# Mutating an antibody Fv against a Holdemanella CPCC domain protein

The target is a cysteine-rich CPCC domain-containing protein from Holdemanella, and the sequence used may be just one domain of it.

Target sequence: MCPVCGKYRFTGCGSFDICKFCGWEDDDLMEDNPDYSGGANDLSLNDFRKEYQKKIQENPNYKWIIEVDKKRK

The binder is an antibody Fv with a heavy chain (HC) and a light chain (LC), each numbered sequentially.

Starting design: VH: QVQLVQSGAEVKKPGASVKVSCKASGYTFTHYAINWVRQAPGQGLEWMGLINPRSGVTNYAQKLQGRVTMTTDTSTSTAYMELRSLRSDDTAVYYCARMNRSGAFDYWGQGTLVTVSS VL: DIQMTQSPSSLSASVGDRVTITCKASQNIIDYLGWYQQKPGKAPKRLIYSASKLDSGVPSRFSGSGSGTEFTLTISNLQPEDFATYYCQQYIVKPYTFGQGTKLEIK

Modelled complex:
């Protein structure tokens, strides 16, 4: 399950699948080391969780793909 | 400096198997996925699958499911791709490629020509 | 699967020209798009990732733009070493897929 939103099932541990709800890429190194920022995601797991919680507080219906489309406009 | 060095060209008969190696250097092998991509003569690029050397997780293109096995040996920083039950349309150059933080393939091996002919 | 369609399939241009290659995705890929250059007998070389970010060492005459389903690679002030085949590639969902390629030839 996605360690950020808990709403998306990855195909395996460290699959490098991207969560459709929050945009987290499944990088097992970053998931085992929540403050590490040198992996597949720009933010560490802990920082990504903080940013996701801010987005959910602002918009409880936030979805990463939908929000990117709005920023494009 | 990041480098991926592949094993040499192979000539095989239909029904045989091939195992291509990809030796990585210049980075921490277990921090990046290795993808395999092939290119038939005069054709475009086809993704075959990936392996995560840290977790051992693999994902294969559905077309190749059942015929391909991807493995790693972390003690030698080497990835392997084995393709079984070879057919003439498996004739291609086979590449290994590292998947970086942005998810695109930043470093590629030099390629391995596999020719399948009677 | 997400299909990537490039246009044109080939084009001829002169040194100094500006050329544009387009890539269309069958589904929204946001900005998870890479551009690669391949010369005969060589492995592909990544030029651009995240739709618009240049790889280190890639000349600034290369630029990428777009998001969602339509993307462009622009090469300004075309140089002799730019004659190659170019591929786009999506990496948002497996299987990762490439465009069919665009062959850029010297006129």
């Amino acid at each position: 399950m996605c360690p950020v939103c808990g709403k998306y099932r990855f195909t395996g541990c460290g699959s490098f699948d991207i969560c459709k709800f929050c945009g987290w890429e499944d990088d097992d190194l970053m998931e085992d080391n929540p403050d590490y920022s040198g992996g597949a995601n720009d933010l560490s797991l802990n920082d990504f969780r903080k940013e996701y919680q801010k987005k959910i507080q602002e918009n409880p219906n936030y979805k990463w793909i939908i929000e990117v489309d709005k920023k494009r406009k | 400096q990041v480098q991926l060095v592949q094993s040499g060209a192979e000539v095989k008969k239909p029904g045989a198997s091939v195992k291509v190696s990809c030796k990585a250097s210049g980075y921490t092998f277990t921090h990046y996925a290795i993808n395999w991509v092939r290119q038939a003569p005069g054709q475009g690029l086809e993704w075959m699958g990936l392996i995560n050397p840290r977790s051992g997780v693999t994902n294969y293109a559905q077309k190749l499911q059942g015929r391909v096995t991807m493995t790693t040996d972390t003690s030698t920083s080497t990835a392997y791709m084995e393709l079984r039950s070879l057919r003439s349309d498996d004739t291609a150059v086979y590449y290994c490629a590292r998947m970086n933080r942005s998810g695109a393939f930043d470093y590629w091996g030099q390629g391995t020509l596999v020719t399948v002919s009677s | 699967d997400i299909q990537m369609t490039q246009s044109p399939s080939s084009l001829s241009a002169s040194v100094g020209d500006r050329v544009t290659i387009t890539c269309k995705a069958s589904q929204n890929i946001i900005d998870y798009l890479g551009w690669y250059q391949q010369k005969p007998g060589k492995a592909p070389k990544r030029l651009i990732y995240s739709a618009s970010k240049l790889d280190s060492g890639v000349p600034s005459r290369f630029s990428g733009s777009g998001s969602g389903t339509e993307f462009t690679l622009t090469i300004s002030n075309l140089q002799p070493e730019d004659f190659a085949t170019y591929y786009c590639q999506q990496y948002i969902v497996k299987p990762y897929t490439f465009g069919q390629g665009t062959k850029l030839e010297i006129k």

All structures and binding outcomes here are computational estimates, and none has been measured.

The site spans glycine-rich loops, strand residues and short helical stretches. At the start, the HC covers target Gly12 to Phe16, Asp28, Leu29 and Asp32, and reaches Gly39 and Ala40. The LC meets target Ser15, Asp17, Ile18 and the region from Trp64 to Arg72. Each variant is compared with the baseline, the best design up to that point.

## LC Tyr32 to Val

LC Tyr32, in CDR-L1, rests against target Ile18 and Trp64. With Val substituted, the variant's predicted binding roughly matches the baseline's, and the mutation is not kept.

Val retains Trp64 but loses Ile18. Elsewhere, LC Lys53 gains a salt bridge to target Asp42, while HC Arg101 leaves target Gly39. The aromatic ring appears dispensable, although these shifts may offset its loss.

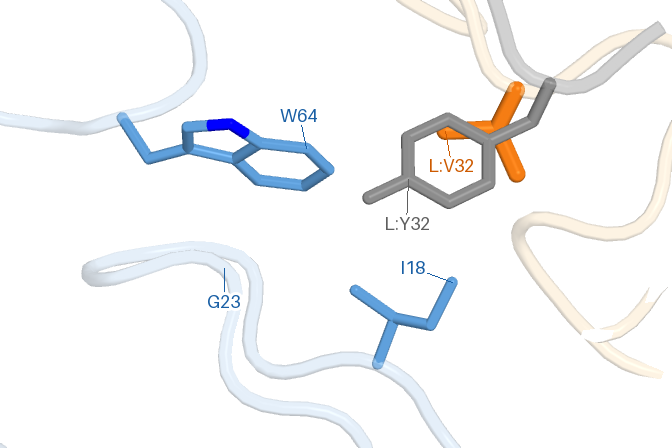
LC Tyr32 to Val near target Ile18 and Trp64, with the old side chain gray, the new one orange and target residues blue. Each close-up shows one of several predicted models, with close polar atoms joined by dashes; a bond that most other predictions lack is treated as absent in the text.

## HC Asn59 to Asp, HC Arg101 to Leu and LC Ile92 to Tyr

HC Asn59 in CDR-H2 grazes target Thr11, HC Arg101 in CDR-H3 lies against target Gly39 and Ala40, and LC Ile92 in CDR-L3 brushes target Ile18 and Trp64. Under the three mutations, predicted affinity goes down, and the baseline stands.

The variant cannot be placed reliably on the target. Adding an acid and removing a base may suit this acidic surface poorly, but no single mutation can be blamed.

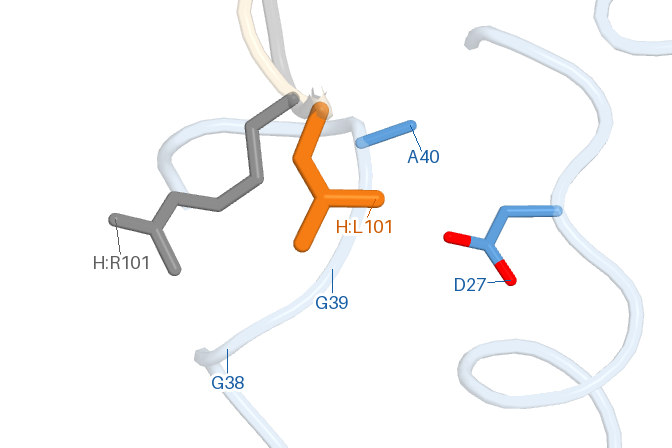
HC Arg101 to Leu beside target Asp27, Gly38, Gly39 and Ala40.

## HC Asn52 to Phe

HC Asn52, in CDR-H2, hydrogen bonds to target Asp28 and the Gly14 backbone while touching Phe16. The Phe variant's predicted binding is far weaker than the baseline's, so Asn stays.

No dependable binding arrangement emerges. A phenyl ring can make neither side-chain hydrogen bond and probably crowds a space suited to a small amide.

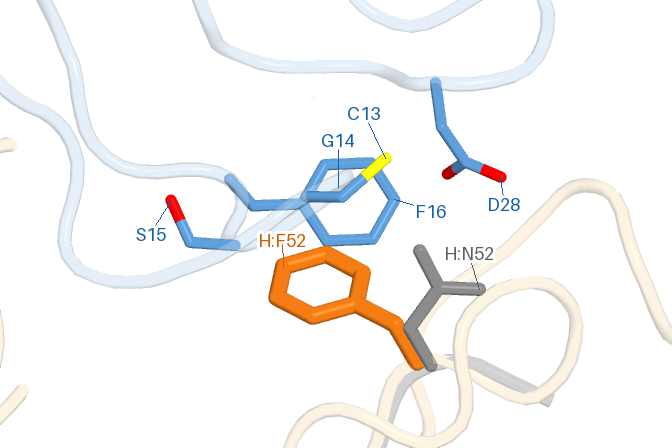
HC Asn52 to Phe, overlaid on the baseline pose, with target Gly14, Phe16 and Asp28.

## HC Asn59 to Val

This mutation puts Val at HC Asn59, which has only marginal contact with target Thr11. Predicted binding trails the baseline by a wide margin, and the variant is dropped.

Its position on the target is uncertain. So faint a contact does not explain the loss; Asn may instead help shape CDR-H2.

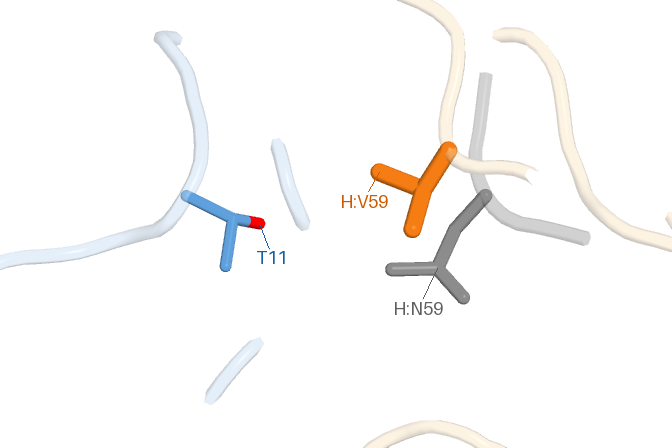
HC Asn59 to Val beside target Thr11.

## HC Val57 to Tyr

HC Val57, in CDR-H2, touches target Gly12 and Cys13. Relative to the baseline, Tyr is predicted to favor complex formation, and this variant becomes the baseline.

Tyr spreads across target Thr11, Gly12, Gly14 and Ser15 and hydrogen bonds to Thr11, while HC Ser55 now nestles against target Cys13. Glycines leave the backbone exposed, which probably gives a flat ring a broad surface to lie on.

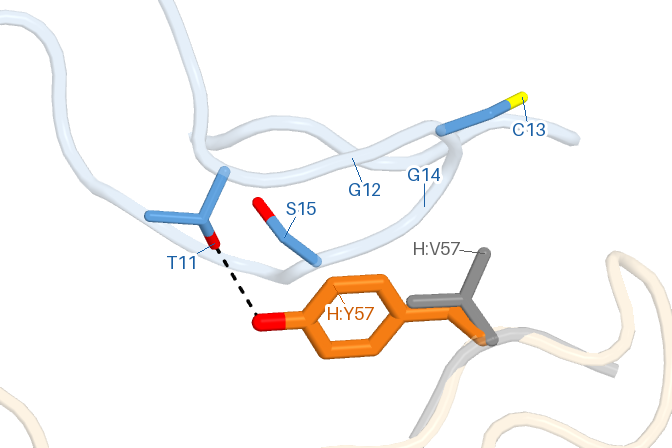
HC Val57 to Tyr along the target loop from Thr11 to Ser15.

## HC Asn52 to Asp, HC Arg54 to Val and HC Ser55 to Asn

In CDR-H2, HC Asn52 bonds to target Gly14 and Asp28, HC Arg54 forms salt bridges with target Asp28 and Asp32, and HC Ser55 bonds to the target Cys13 backbone. After all three mutations, predicted binding is much worse than the baseline's, and none is retained.

The model finds no convincing pose. Removing a positive charge while placing a carboxylate near target Asp28 plausibly turns attraction into repulsion, though the individual effects are unresolved.

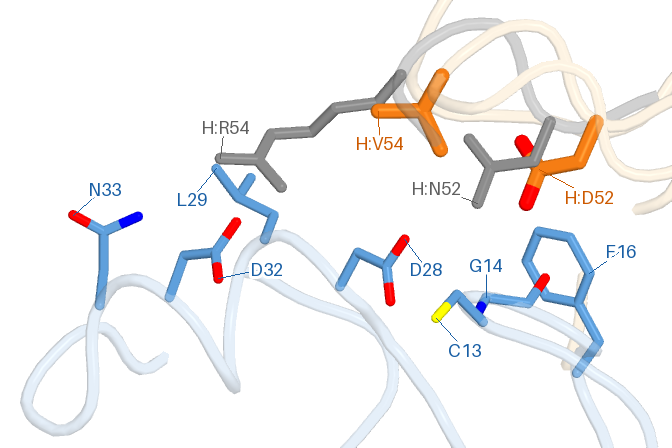
HC Arg54 to Val and HC Asn52 to Asp near target Gly14, Phe16, Asp28 and Asp32.

## HC Tyr57 to Gly

HC Tyr57 covers the target loop from Thr11 to Ser15. With Gly substituted, the variant is predicted to underperform the baseline badly, so Tyr remains.

No reliable complex is obtained. Gly offers no side chain to cover the loop and may also make CDR-H2 more flexible.

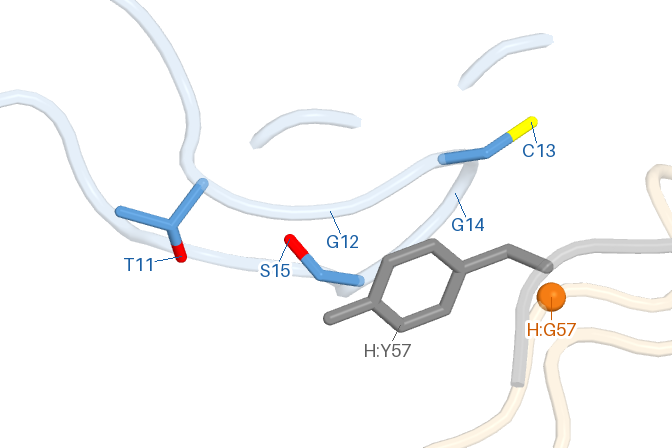
HC Tyr57 to Gly opposite target Thr11, Gly12, Gly14 and Ser15.

## HC Arg54 to Leu

Besides its two salt bridges, HC Arg54 touches target Leu29 and hydrogen bonds to the Asp28 backbone. Under mutation to Leu, predicted affinity falls, and Arg is kept.

Leu still lies against target Asp28 and Leu29, and HC Met99 settles onto target Phe16, but the salt bridges and hydrogen bond disappear. Nonpolar contact apparently cannot replace charge pairing at this acidic helix.

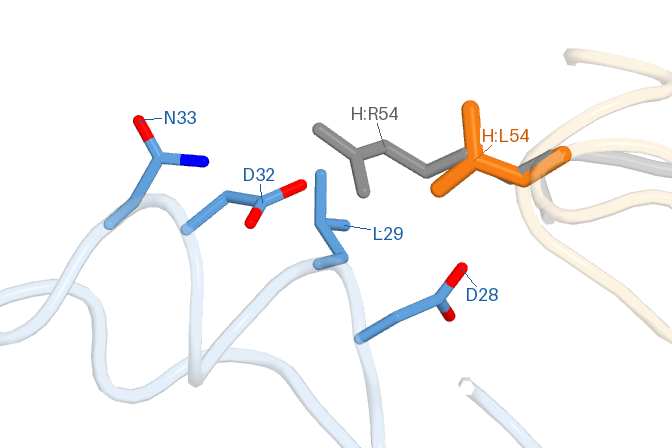
HC Arg54 to Leu facing target Asp28, Leu29 and Asp32.

## HC Tyr57 to Arg, HC Arg101 to Leu and LC Ile30 to Leu

HC Tyr57 lies along the target's Thr11 loop, HC Arg101 now bonds to the target Gly38 backbone, and LC Ile30 in CDR-L1 touches target Trp64, Ile65 and Val68. For the triple variant, computed binding is far weaker than the baseline's, and it is set aside.

Its pose is too uncertain to interpret. Losing the Tyr ring could contribute, but the other two mutations may matter as well.

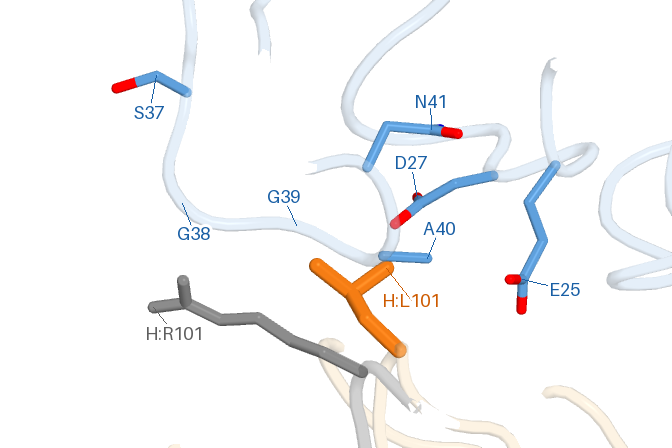
HC Arg101 to Leu, overlaid on the baseline pose, near target Gly38, Gly39 and Ala40.

## HC Met99 to Tyr

HC Met99, in CDR-H3, only skims target Phe16 in the current baseline. Predicted binding by the Tyr variant surpasses that baseline, and the mutation is carried forward.

Tyr packs against target Phe16 and hydrogen bonds to Glu25. The likely advantage is that one side chain serves two neighbors, offering a ring to the aromatic residue and a hydroxyl to the acid.

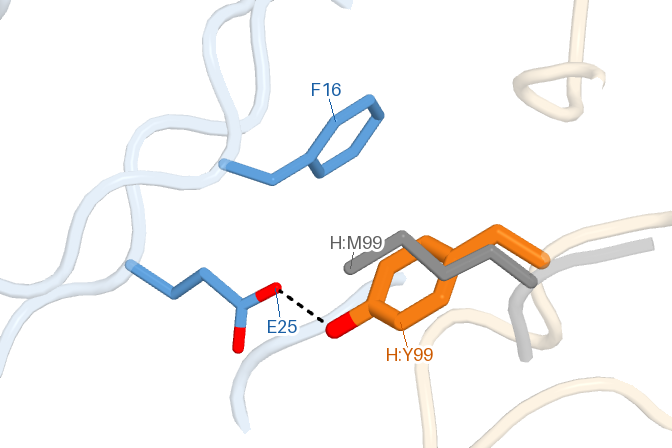
HC Met99 to Tyr beside target Phe16 and Glu25.

## LC Lys94 to Asn

LC Lys94, in CDR-L3, forms a salt bridge with target Asp17 and a hydrogen bond to the Ser15 backbone. Asn is predicted to disfavor complex formation strongly, leaving the baseline unchanged.

Asn keeps the Ser15 bond and hydrogen bonds to Asp17, while LC Val93 and HC Ser55 pick up contacts with target Asp17 and Asp28, respectively. The salt bridge is gone, however, suggesting that the charge matters more than these neutral contacts.

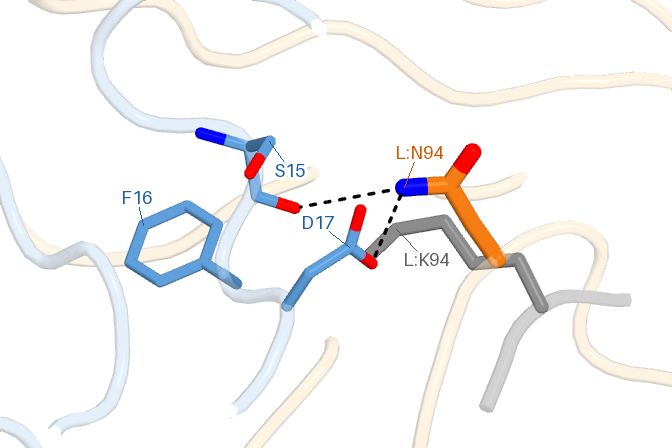
LC Lys94 to Asn near target Ser15, Phe16 and Asp17.

## HC Tyr57 to Asn

Here Asn replaces HC Tyr57, which bonds to target Thr11 and covers Gly12, Gly14 and Ser15. Binding after this mutation is predicted to be far worse than the baseline's, and Tyr stays.

Asn touches only Gly12, and the pose shifts. HC Arg54 loses its packing against target Asp32, HC Arg101 leaves target Gly39, and LC Asn28 loses its bond to target Asp69. Polarity alone seems insufficient, and the ring may steady the whole interface.

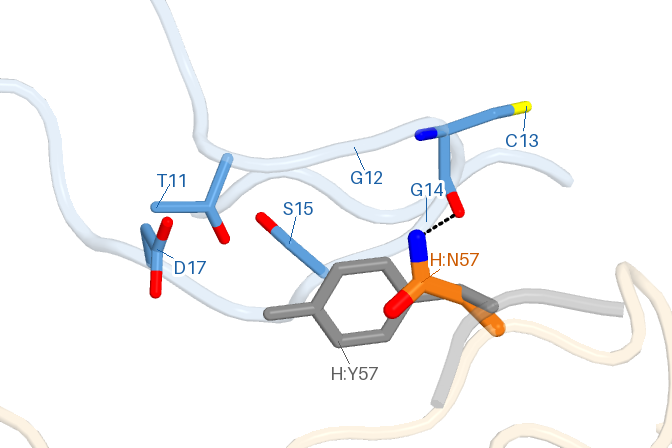
HC Tyr57 to Asn alongside target Thr11, Gly12, Gly14 and Ser15.

## HC His31 to Lys, LC Ile30 to Arg and LC Tyr32 to Lys

HC His31 in CDR-H1 touches target Leu29. LC Ile30 meets target Trp64, Ile65 and Val68, and LC Tyr32 meets target Ile18 and Trp64. This set of mutations is predicted to outperform the baseline and becomes the new one.

Both lysines preserve their predecessors' contacts. LC Arg30 lies against target Trp64 and Ile65, forms a salt bridge with Glu67, and bonds to the backbones of Trp64 and Glu67. LC Asn28 trades target Asp69 for the Ile65 backbone, and LC Ile92 packs against target Trp64, although LC Asp31 now sits near the like-charged target Asp69. Added positive charge probably suits the acidic target, but the credit belongs to the set.

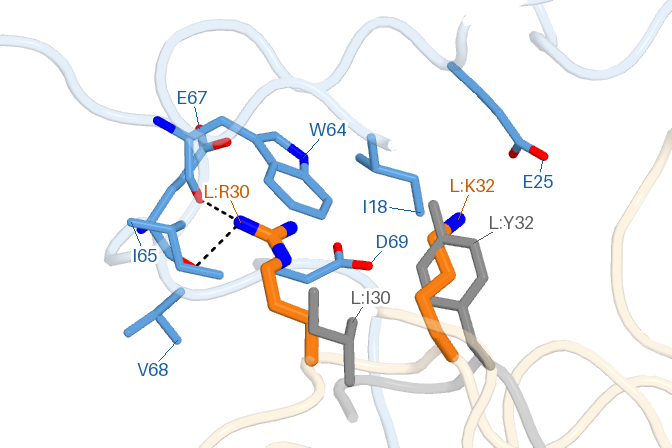
LC Ile30 to Arg and LC Tyr32 to Lys near target Ile18, Trp64, Ile65 and Glu67.

## LC Arg30 to Phe

LC Arg30 combines packing, backbone hydrogen bonds and a salt bridge along target Trp64, Ile65 and Glu67. With Phe, predicted affinity drops sharply, so Arg is retained.

Phe still touches Trp64 and Ile65 but makes none of the polar bonds, and LC Asn28 loses its bond to target Ile65. Moving LC Asp31 away from target Asp69 does not compensate. Arg's polar contacts therefore seem important in this baseline, though Phe's shape may also fit poorly.

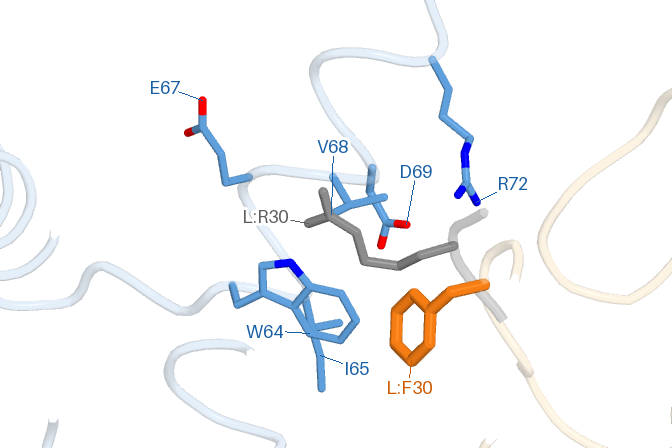
LC Arg30 to Phe beside target Trp64, Ile65 and Glu67.

## HC Ala33 to Gly

HC Ala33, in CDR-H1, rests its methyl group on target Phe16. The Gly variant's predicted binding is on par with the baseline's, and Ala stays.

Gly makes only faint contact. The methyl apparently adds little, perhaps because HC Asn52 and HC Tyr99 also cover target Phe16.

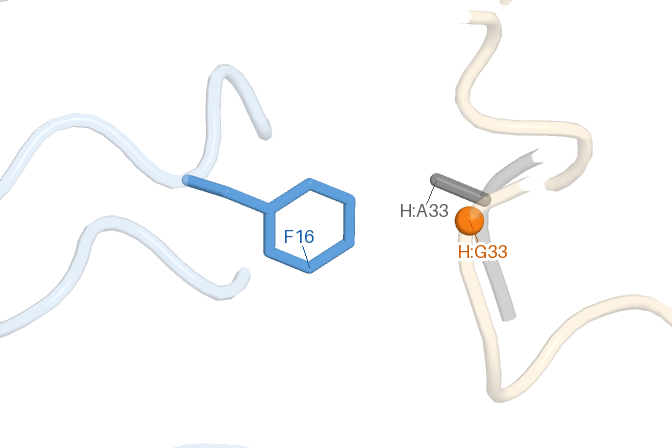
HC Ala33 to Gly next to target Phe16.

## HC Arg101 to Gln

HC Arg101 lies along target Gly38 to Ala40 and bonds to the Gly38 backbone. Predicted binding by the Gln variant resembles the baseline's, and the mutation is not adopted.

Gln keeps the hydrogen bond but loses the packing, so neither the charge nor the packing seems essential. Leu cannot make this side-chain bond, but it was tested only alongside other mutations, so the bond's importance remains uncertain.

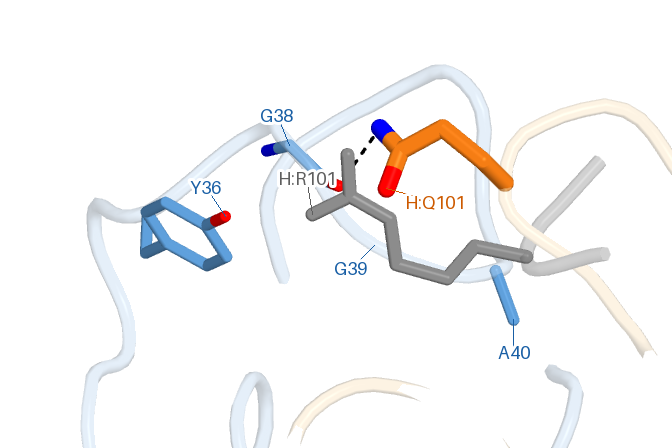
HC Arg101 to Gln near target Tyr36, Gly38, Gly39 and Ala40.

## HC Tyr99 to Ser, LC Arg30 to His and LC Lys94 to Leu

HC Tyr99 engages target Phe16 and Glu25, while LC Arg30 and LC Lys94 form salt bridges with target Glu67 and Asp17, respectively. Together, the three mutations are predicted to disfavor complex formation strongly, and the baseline holds.

Ser makes no lasting contact, and Leu only brushes target Ser15. His bonds to target Trp64 and touches Ile65 but misses Glu67. Losing both salt bridges and the aromatic contact probably accounts for the decline, in unknown proportions.

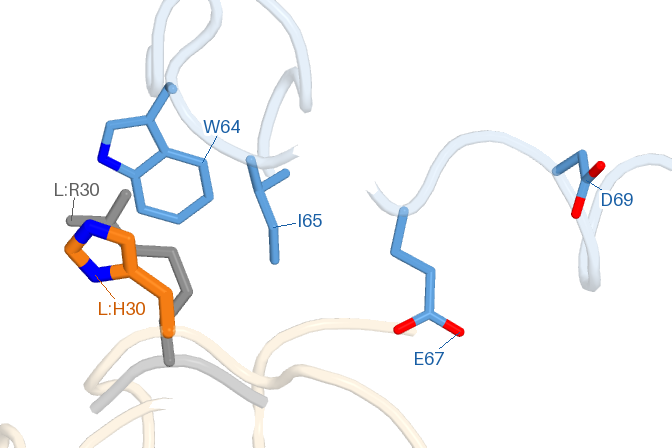
LC Arg30 to His near target Trp64, Ile65 and Glu67.

## The resulting design

The best design carries HC His31 to Lys, HC Val57 to Tyr, HC Met99 to Tyr, LC Ile30 to Arg and LC Tyr32 to Lys. Its predicted binding is far better than the starting design's, and the modelled interface is moderately confident.

Final sequence: VH: QVQLVQSGAEVKKPGASVKVSCKASGYTFTKYAINWVRQAPGQGLEWMGLINPRSGYTNYAQKLQGRVTMTTDTSTSTAYMELRSLRSDDTAVYYCARYNRSGAFDYWGQGTLVTVSS VL: DIQMTQSPSSLSASVGDRVTITCKASQNIRDKLGWYQQKPGKAPKRLIYSASKLDSGVPSRFSGSGSGTEFTLTISNLQPEDFATYYCQQYIVKPYTFGQGTKLEIK

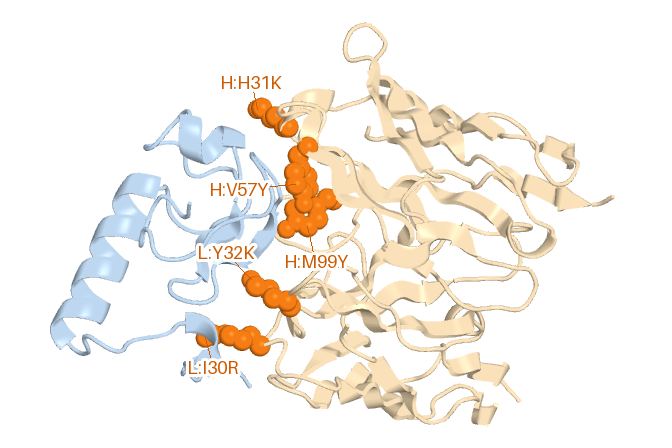
The final complex, with the target pale blue, the binder pale orange and the side chains that differ from the start as orange spheres.

## What the target wants from a binder

The predictions favor positive side chains that pair with the target's acids: HC Arg54 with Asp28 and Asp32, LC Lys94 with Asp17, and LC Arg30 with Glu67. They also favor tyrosines that pack and hydrogen bond at once, with HC Tyr57 on the target's Thr11 loop and HC Tyr99 against target Phe16 and Glu25. HC position 52 appears to need a small polar side chain such as Asn, and HC Asn59 is best preserved despite its slight contact.

HC Ala33, HC Arg101 and LC position 32 tolerate at least some change. The predictions argue against neutralizing the salt-bridging residues, putting Gly or Asn at HC position 57, or forcing a bulky nonpolar ring into HC position 52.